# Fitting a nanobody to an AsnC-family regulator

A surface that mixes greasy and charged side chains sets a binder a double problem: it must cover the first kind without stranding the second away from water. The site here, on an AsnC-family transcriptional regulator from Pseudomonadota, is such a surface. Its helices and strands display phenylalanines, methionines and valines alongside arginines and a glutamate.

The target: MTFIVMVELERERIDQLDAFRRIVRKEVQVQQCYYVTGEADFTLICTARNMADFEALTQRLFFENANVRRFRTSVVMDRAKVGLSVSTEEE

The starting nanobody: QVQLQESGGGLVQAGGSLRLSCAASGSTDWINFMGWYRQAPGKQREFVAISLDGVPFYAGSVKGRFTISRDNAKNTVYLQMNSLEPEDTAVYYCNVWSGAKDYWGQGTQVTVSA

Folding the sequences together gives this model.
């Protein structure tokens, strides 16, 4: 199962952003982590075997982390297209 | 803070139906997940059903018999339980995620007699 998670931190200084990045970097179920504009600070792409496994992941990453103010989860119903490449055309 | 109020449990014969309700109040702006877990005597609490971002998920043992629904205006989640079996006997707990916290109801007993 794939989940998209929008995460808002309580405190957003450079060292606190770096601390959050270090946490997610160690977590194998977090496949991607983006520092984003808008209402959330980070957007994560997470995988889990099932709903119970995802719940355990949220305990480790969010519920047990005092600097996480809020998170919101979307379920990926279909991976219609996955990629990050940007075309670079040479003349 | 989120407060949860559960209702709708009771005693029913096998093949019967019950409808559970769980109303969330308080700081409900960030509710993303509302669902149900259950715990039978001597067993671990197990997943039953959730409504996550409006999408229902069910445990295999209840799929096709139970239906989860949500009234966003009332912040209330319902579990329609049909074709009940004695194995469904348990305390059913409402579970809600709001912000970075999860909240649990006090539990409501469901007993299915043979």
């Amino acid at each position: 199962m794939t989940f998209i998670v929008m995460v808002e931190l309580e405190r957003e200084r450079i060292d606190q952003l770096d601390a959050f990045r270090r946490i997610v970097r160690k977590e194998v179920q977090v496949q991607q982590c983006y520092y984003v504009t808008g209402e959330a600070d980070f957007t994560l792409i997470c995988t889990a075997r099932n709903m119970a496994d995802f719940e355990a992941l949220t305990q480790r990453l969010f519920f047990e982390n005092a600097n996480v103010r809020r998170f919101r989860t979307s379920v990926v119903m279909d991976r219609a297209k996955v990629g990050l490449s940007v075309s670079t055309e040479e003349e | 803070q989120v407060q949860l109020q559960e209702s709708g449990g009771g005693l029913v014969q096998a093949g019967g139906s019950l409808r559970l309700s769980c109303a969330a109040s308080g700081s409900t702006d960030w509710i993303n997940f509302m669902g149900w877990y259950r715990q039978a005597p001597g067993k671990q609490r197990e997943f039953v059903a959730i409504s996550l971002d409006g999408v229902p998920f069910y445990a295999g043992s209840v799929k096709g018999r139970f239906t989860i629904s949500r009234d966003n205006a009332k912040n209330t989640v319902y579990l329609q339980m049909n074709s009940l079996e004695p194995e469904d006997t348990a305390v059913y707990y409402c579970n809600v995620w709001s912000g970075a916290k999860d909240y649990w109801g006090q539990g409501t007993q469901v007993t299915v007699s043979a």

Nothing here is measured: every structure and effect comes from a model that predicts structures. Numbering runs sequentially along each chain rather than by an antibody scheme. Each mutant carries one swap in the binder and is compared with the template, the best design so far.

## 1. N32W

Asn32 lies in the binder's CDR1 loop. The starting design cannot be placed reliably on the target, so its residues have no known partners. In silico, N32W should leave affinity about the same. The placement stays uncertain despite the much larger side chain.

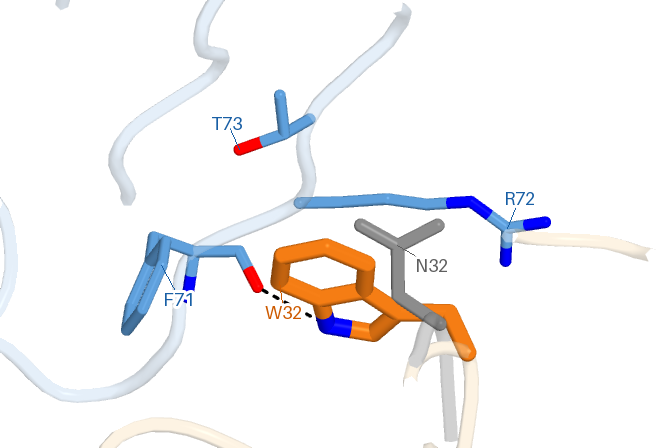
N32W near the target's Phe71, Arg72 and Thr73, with the old side chain gray, the new one orange and target residues blue. Each close-up shows one of several predicted models, with close polar atoms joined by dashes; a bond that most other predictions lack is treated as absent in the text.

## 2. F57A

The binder's Phe57, in CDR2, is cut back to alanine. Once F57A is introduced, the predicted interaction weakens. Neither version docks convincingly, so the loss of useful aromatic surface is only a possible explanation.

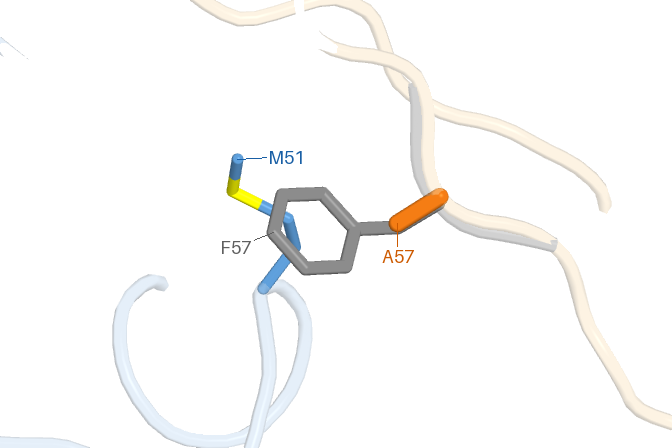
F57A near the target's Met51, with the old binder laid onto the new pose.

## 3. L52R

Leu52, also in CDR2, gives way to a long, positively charged arginine. For binding, L52R is predicted to be detrimental. No dependable pose emerges, though a charge may be costly where a hydrophobic group could be buried.

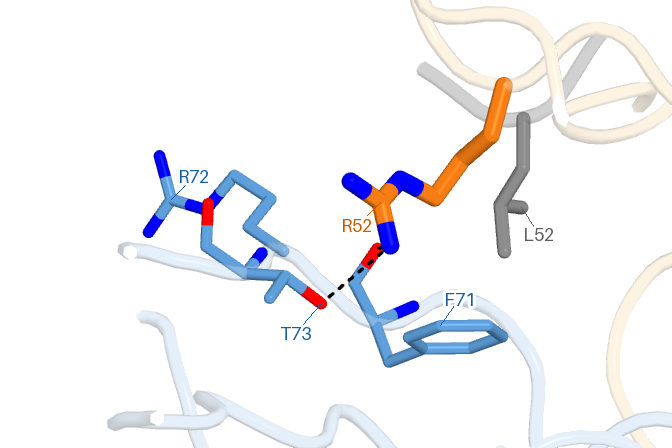
L52R near the target's Phe71, Arg72 and Thr73, with the old binder laid onto the new pose.

## 4. D102G

This swap strips the acidic side chain from the binder's Asp102, in CDR3. In silico, D102G should not appreciably alter affinity. Removing the charge leaves the complex as ill-defined as before.

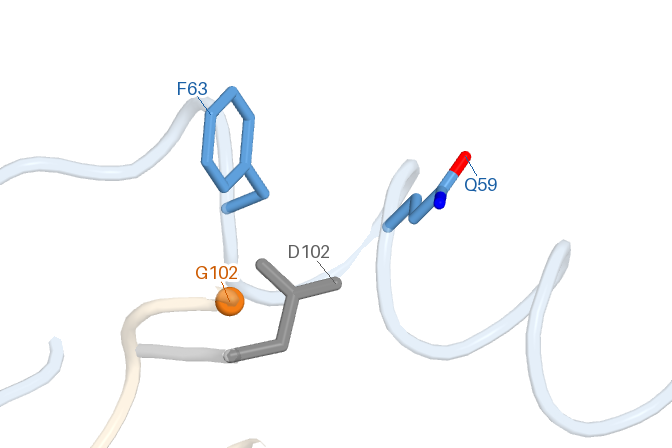
D102G near the target's Gln59 and Phe63.

## 5. W30K

The bulky Trp30 of CDR1, with no established partner, becomes lysine. With W30K in place, the modelled interaction weakens. There are still no trustworthy contacts to account for the result.

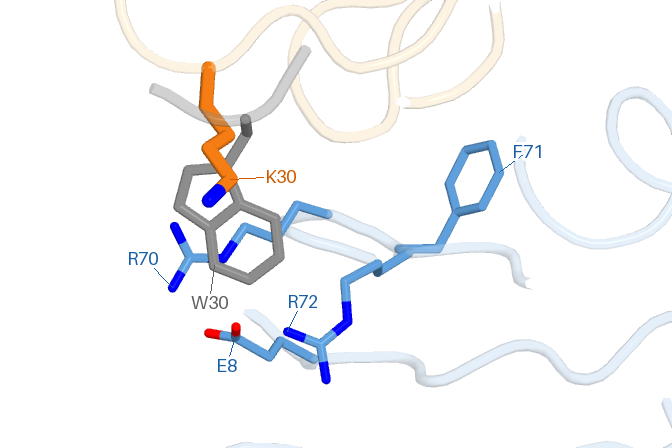
W30K near the target's Glu8, Arg70, Phe71 and Arg72.

## 6. N32L

Leucine replaces the binder's Asn32, exchanging a polar amide for a hydrocarbon of similar size. N32L is computed to be detrimental to binding. The pose remains unresolved, and so does the reason.

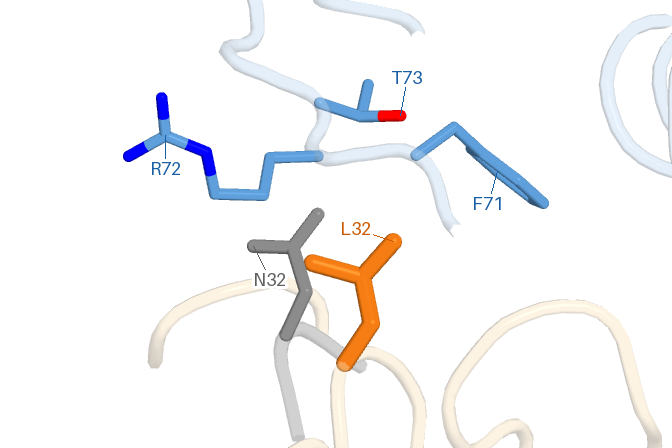
N32L near the target's Phe71, Arg72 and Thr73.

## 7. W30I

The binder's Trp30 now becomes a compact, branched isoleucine. In silico, W30I should raise affinity, and this mutant becomes the template. The nanobody settles into a defined pose in which Ile30 just grazes the target's Arg72. So light a touch suggests that the benefit lies in shedding the large ring without adding, as lysine does, a positive charge near arginines.

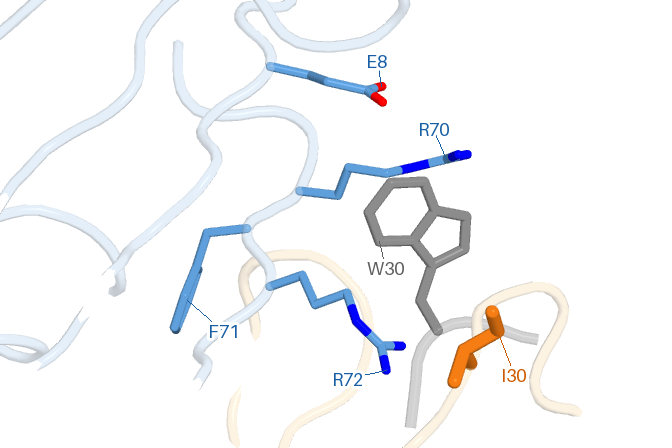
W30I near the target's Glu8, Arg70, Phe71 and Arg72.

## 8. N32W

In the new template, Asn32 hydrogen-bonds to the backbone of the target's Thr73. Once N32W is introduced, the predicted interaction weakens. The pose becomes uncertain again, perhaps because this template cannot hold its position while that bond is traded for a bulky ring.

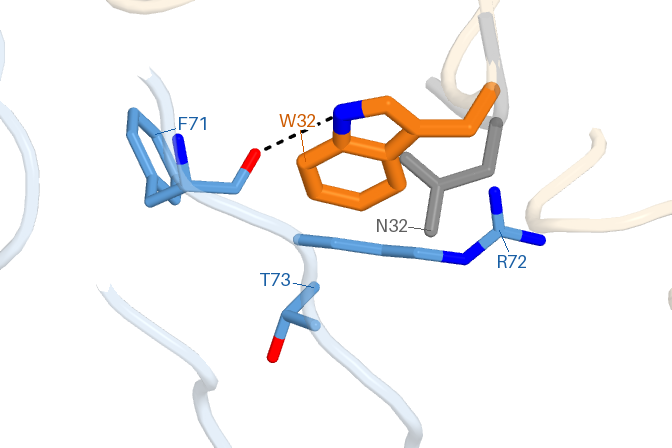
N32W beside the target's Phe71, Arg72 and Thr73.

## 9. A100V

Ala100, in CDR3, rests against the target's Val68, and valine adds two methyl groups to it. For binding, A100V is predicted to be highly detrimental. The model can no longer place the nanobody with confidence, which suggests there is too little room for a branched side chain.

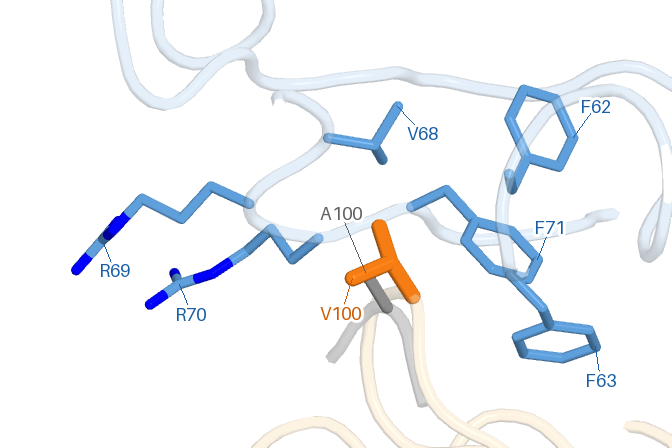
A100V laid onto the earlier design's pose, among the target's Phe62, Phe63, Val68, Arg69, Arg70 and Phe71.

## 10. D53G

Asp53, in CDR2, forms a salt bridge with the target's Arg72. In silico, D53G should make little difference to affinity. Gly53 keeps no consistent contact, so the bridge seems dispensable, as often happens when water competes for both charges. The template retains aspartate.

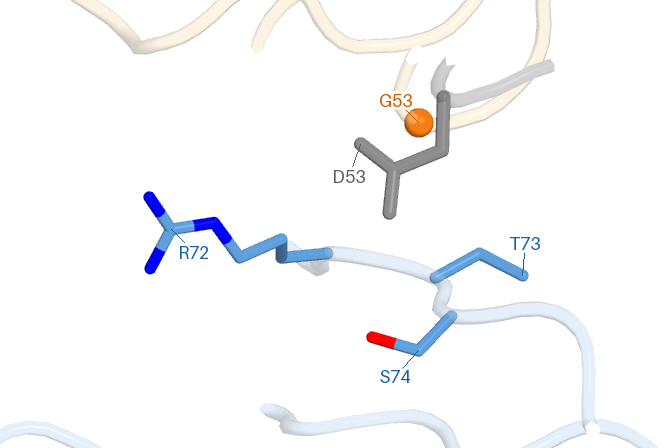
D53G beside the target's Arg72, Thr73 and Ser74.

## 11. D102K

The binder's Asp102 hydrogen-bonds to the target's Gln59 and lies against its Phe63. Once D102K reverses the charge, the predicted interaction strengthens greatly, and the swap joins W30I in the template.

Lys102 keeps the same two partners, while the binder's Trp97 loses touch with the target's Phe54, so the contacts do not explain the gain. Lysine's longer hydrocarbon stem may suit Phe63, or its charge may help. The neutral result for glycine, albeit on the starting design, hints that removing the acid is not enough.

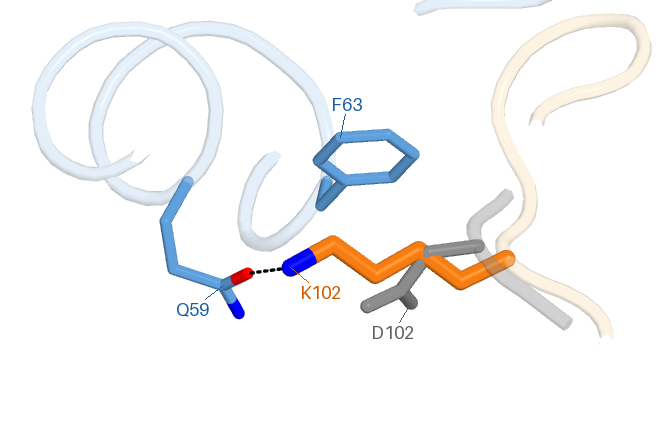
D102K beside the target's Gln59 and Phe63.

## 12. G99A

Gly99, in CDR3, makes a backbone-to-backbone hydrogen bond with the target's Phe71. G99A is computed to be roughly neutral for binding. The bond disappears, but Ala99 meets the target's Arg70 and the binder's Ala100 reaches Phe71, which may offset the loss. Glycine stays.

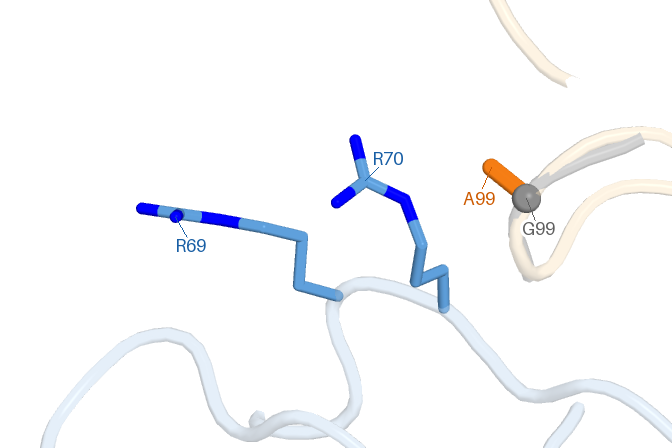
G99A beside the target's Arg69 and Arg70.

## 13. V55D

Val55, in CDR2, nestles against the target's Val75 and Met77. In silico, V55D should lower affinity sharply. The mutant has no reliable pose, probably because a carboxylate would give up its water against two nonpolar side chains and receive no hydrogen bonds in return.

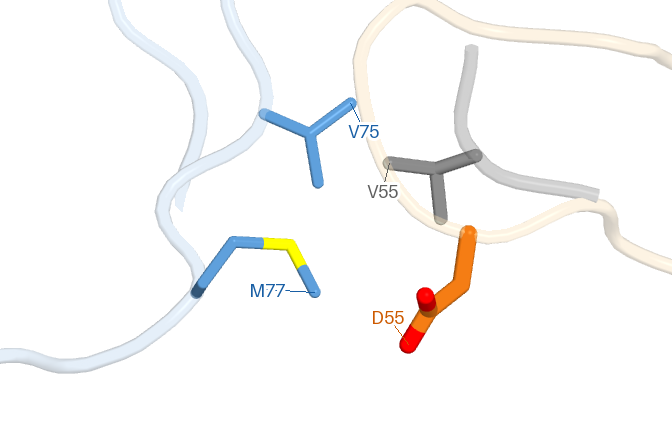
V55D laid onto the earlier design's pose, beside the target's Val75 and Met77.

## 14. I30P

The binder's Ile30 leans on the target's Arg72. Once I30P is introduced, the modelled interaction persists essentially unaltered. Pro30 has no lasting contact, supporting the idea that modest size and lack of charge matter more here than touching the target. The template keeps isoleucine.

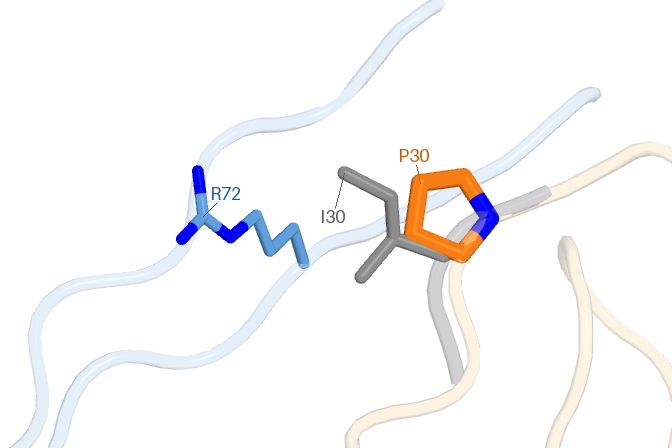
I30P beside the target's Arg72.

## 15. N32W

The binder's Asn32 still hydrogen-bonds to the backbone of the target's Thr73, now in a template carrying Ile30 and Lys102. For binding, N32W is predicted to be beneficial, and it is carried forward.

Trp32 spreads over the target's Phe54, Phe71, Arg72 and Thr73 and hydrogen-bonds to the Phe71 backbone. The binder's Phe33, Tyr37 and Phe47 gain contact with the target's Phe54, Glu55 and Met51, respectively, while its Leu52 leaves the target's Phe3. Only D102K separates this mutant from mutant 8, so the ring appears to pay off once Lys102 helps secure the pose.

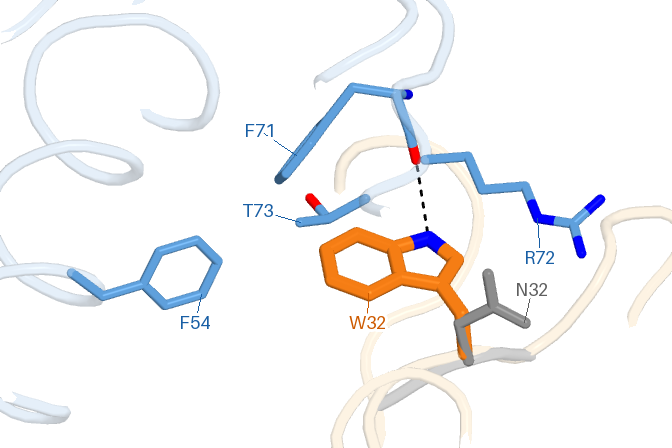
N32W among the target's Phe54, Phe71, Arg72 and Thr73.

## 16. D29Y

Asp29, in CDR1, lies along the target's Arg70 and forms a salt bridge with it. In silico, D29Y should leave affinity much as it is, and it is not adopted. Tyr29 still touches Arg70, though the bridge is gone and the binder's Trp32 slips off the target's Phe54. An aromatic ring against arginine may be a fair substitute for the ion pair.

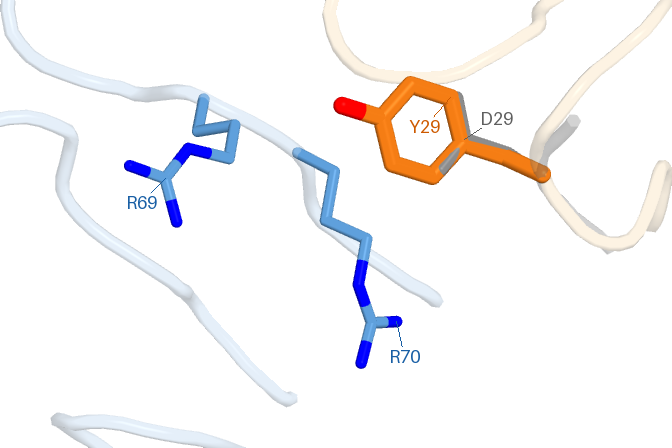
D29Y beside the target's Arg69 and Arg70.

## 17. W32R

The binder's Trp32 covers the target's Phe54, Phe71, Arg72 and Thr73 and bonds to the Phe71 backbone. With W32R in place, the predicted interaction weakens drastically. Arg32 touches only Arg72, bringing like charges together. The binder's Ile30 also loses Arg72, and its Phe33 and Leu52 lose Phe54. Repulsion probably compounds the loss of the ring.

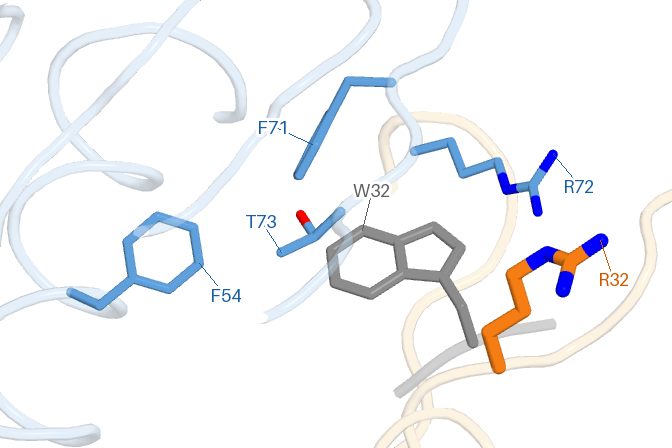
W32R among the target's Phe54, Phe71, Arg72 and Thr73.

## 18. W32E

The same Trp32, with its broad aromatic contact, becomes glutamate. W32E is predicted to be detrimental to binding, though less so than arginine.

Glu32 touches the target's Arg72 and Thr73, hydrogen-bonding to both the backbone and side chain of the latter, but reaches neither phenylalanine. The binder's Phe33 and Trp97 lose the target's Phe54, and its Phe47 loses Met51. Phe33 picks up the target's Glu55 instead, and the binder's Leu52 regains Phe3. These new contacts apparently cannot replace the buried aromatic surface.

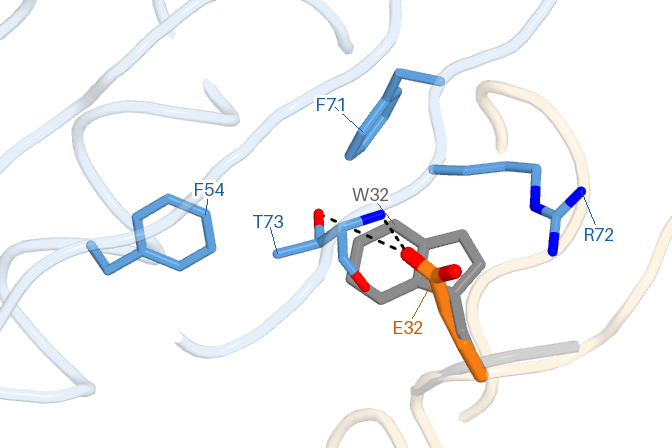
W32E among the target's Phe54, Phe71, Arg72 and Thr73.

## The resulting design

The best design is mutant 15, which combines W30I, N32W and D102K. It has a confidently modelled interface and is predicted to bind far better than the start.

Its sequence: QVQLQESGGGLVQAGGSLRLSCAASGSTDIIWFMGWYRQAPGKQREFVAISLDGVPFYAGSVKGRFTISRDNAKNTVYLQMNSLEPEDTAVYYCNVWSGAKKYWGQGTQVTVSA

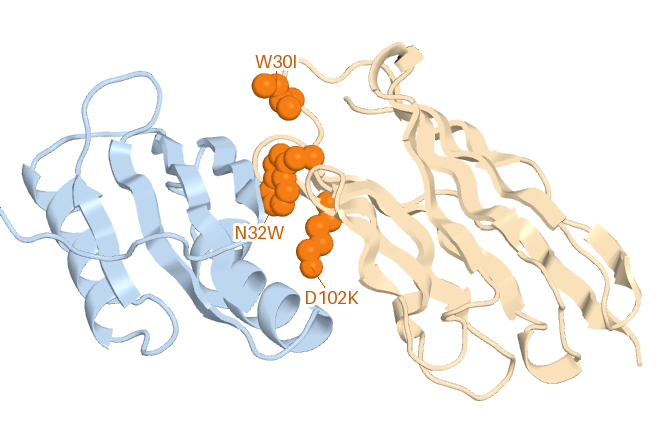
The whole final complex, with the target pale blue, the binder pale orange and the side chains that differ from the start as orange spheres.

## What this target wants

The predictions favor a hydrophobic center. The binder's Trp32 and Trp97 both meet the target's Phe54 and Phe71, while its Leu52, Val55 and Phe57 together cover the target's Met51 and Val75. Trp97 is untested, as are the framework contacts from the binder's Tyr37 and Phe47.

Around that center, the model prefers lysine at binder position 102, beside the target's Gln59 and Phe63, and tryptophan at 32 helps only with that lysine present. It also favors a modest, uncharged residue at 30 and a small one at 100. Position 99 accepts glycine or alanine, and the salt bridges from 29 and 53 each appear expendable.

The predictions argue against charge at binder positions 32, 52 and 55, lysine at 30, branching at 100 and trimming the ring at 57. The evidence against arginine at 52, lysine at 30 and alanine at 57 is the least secure, since it comes from designs without a reliable pose.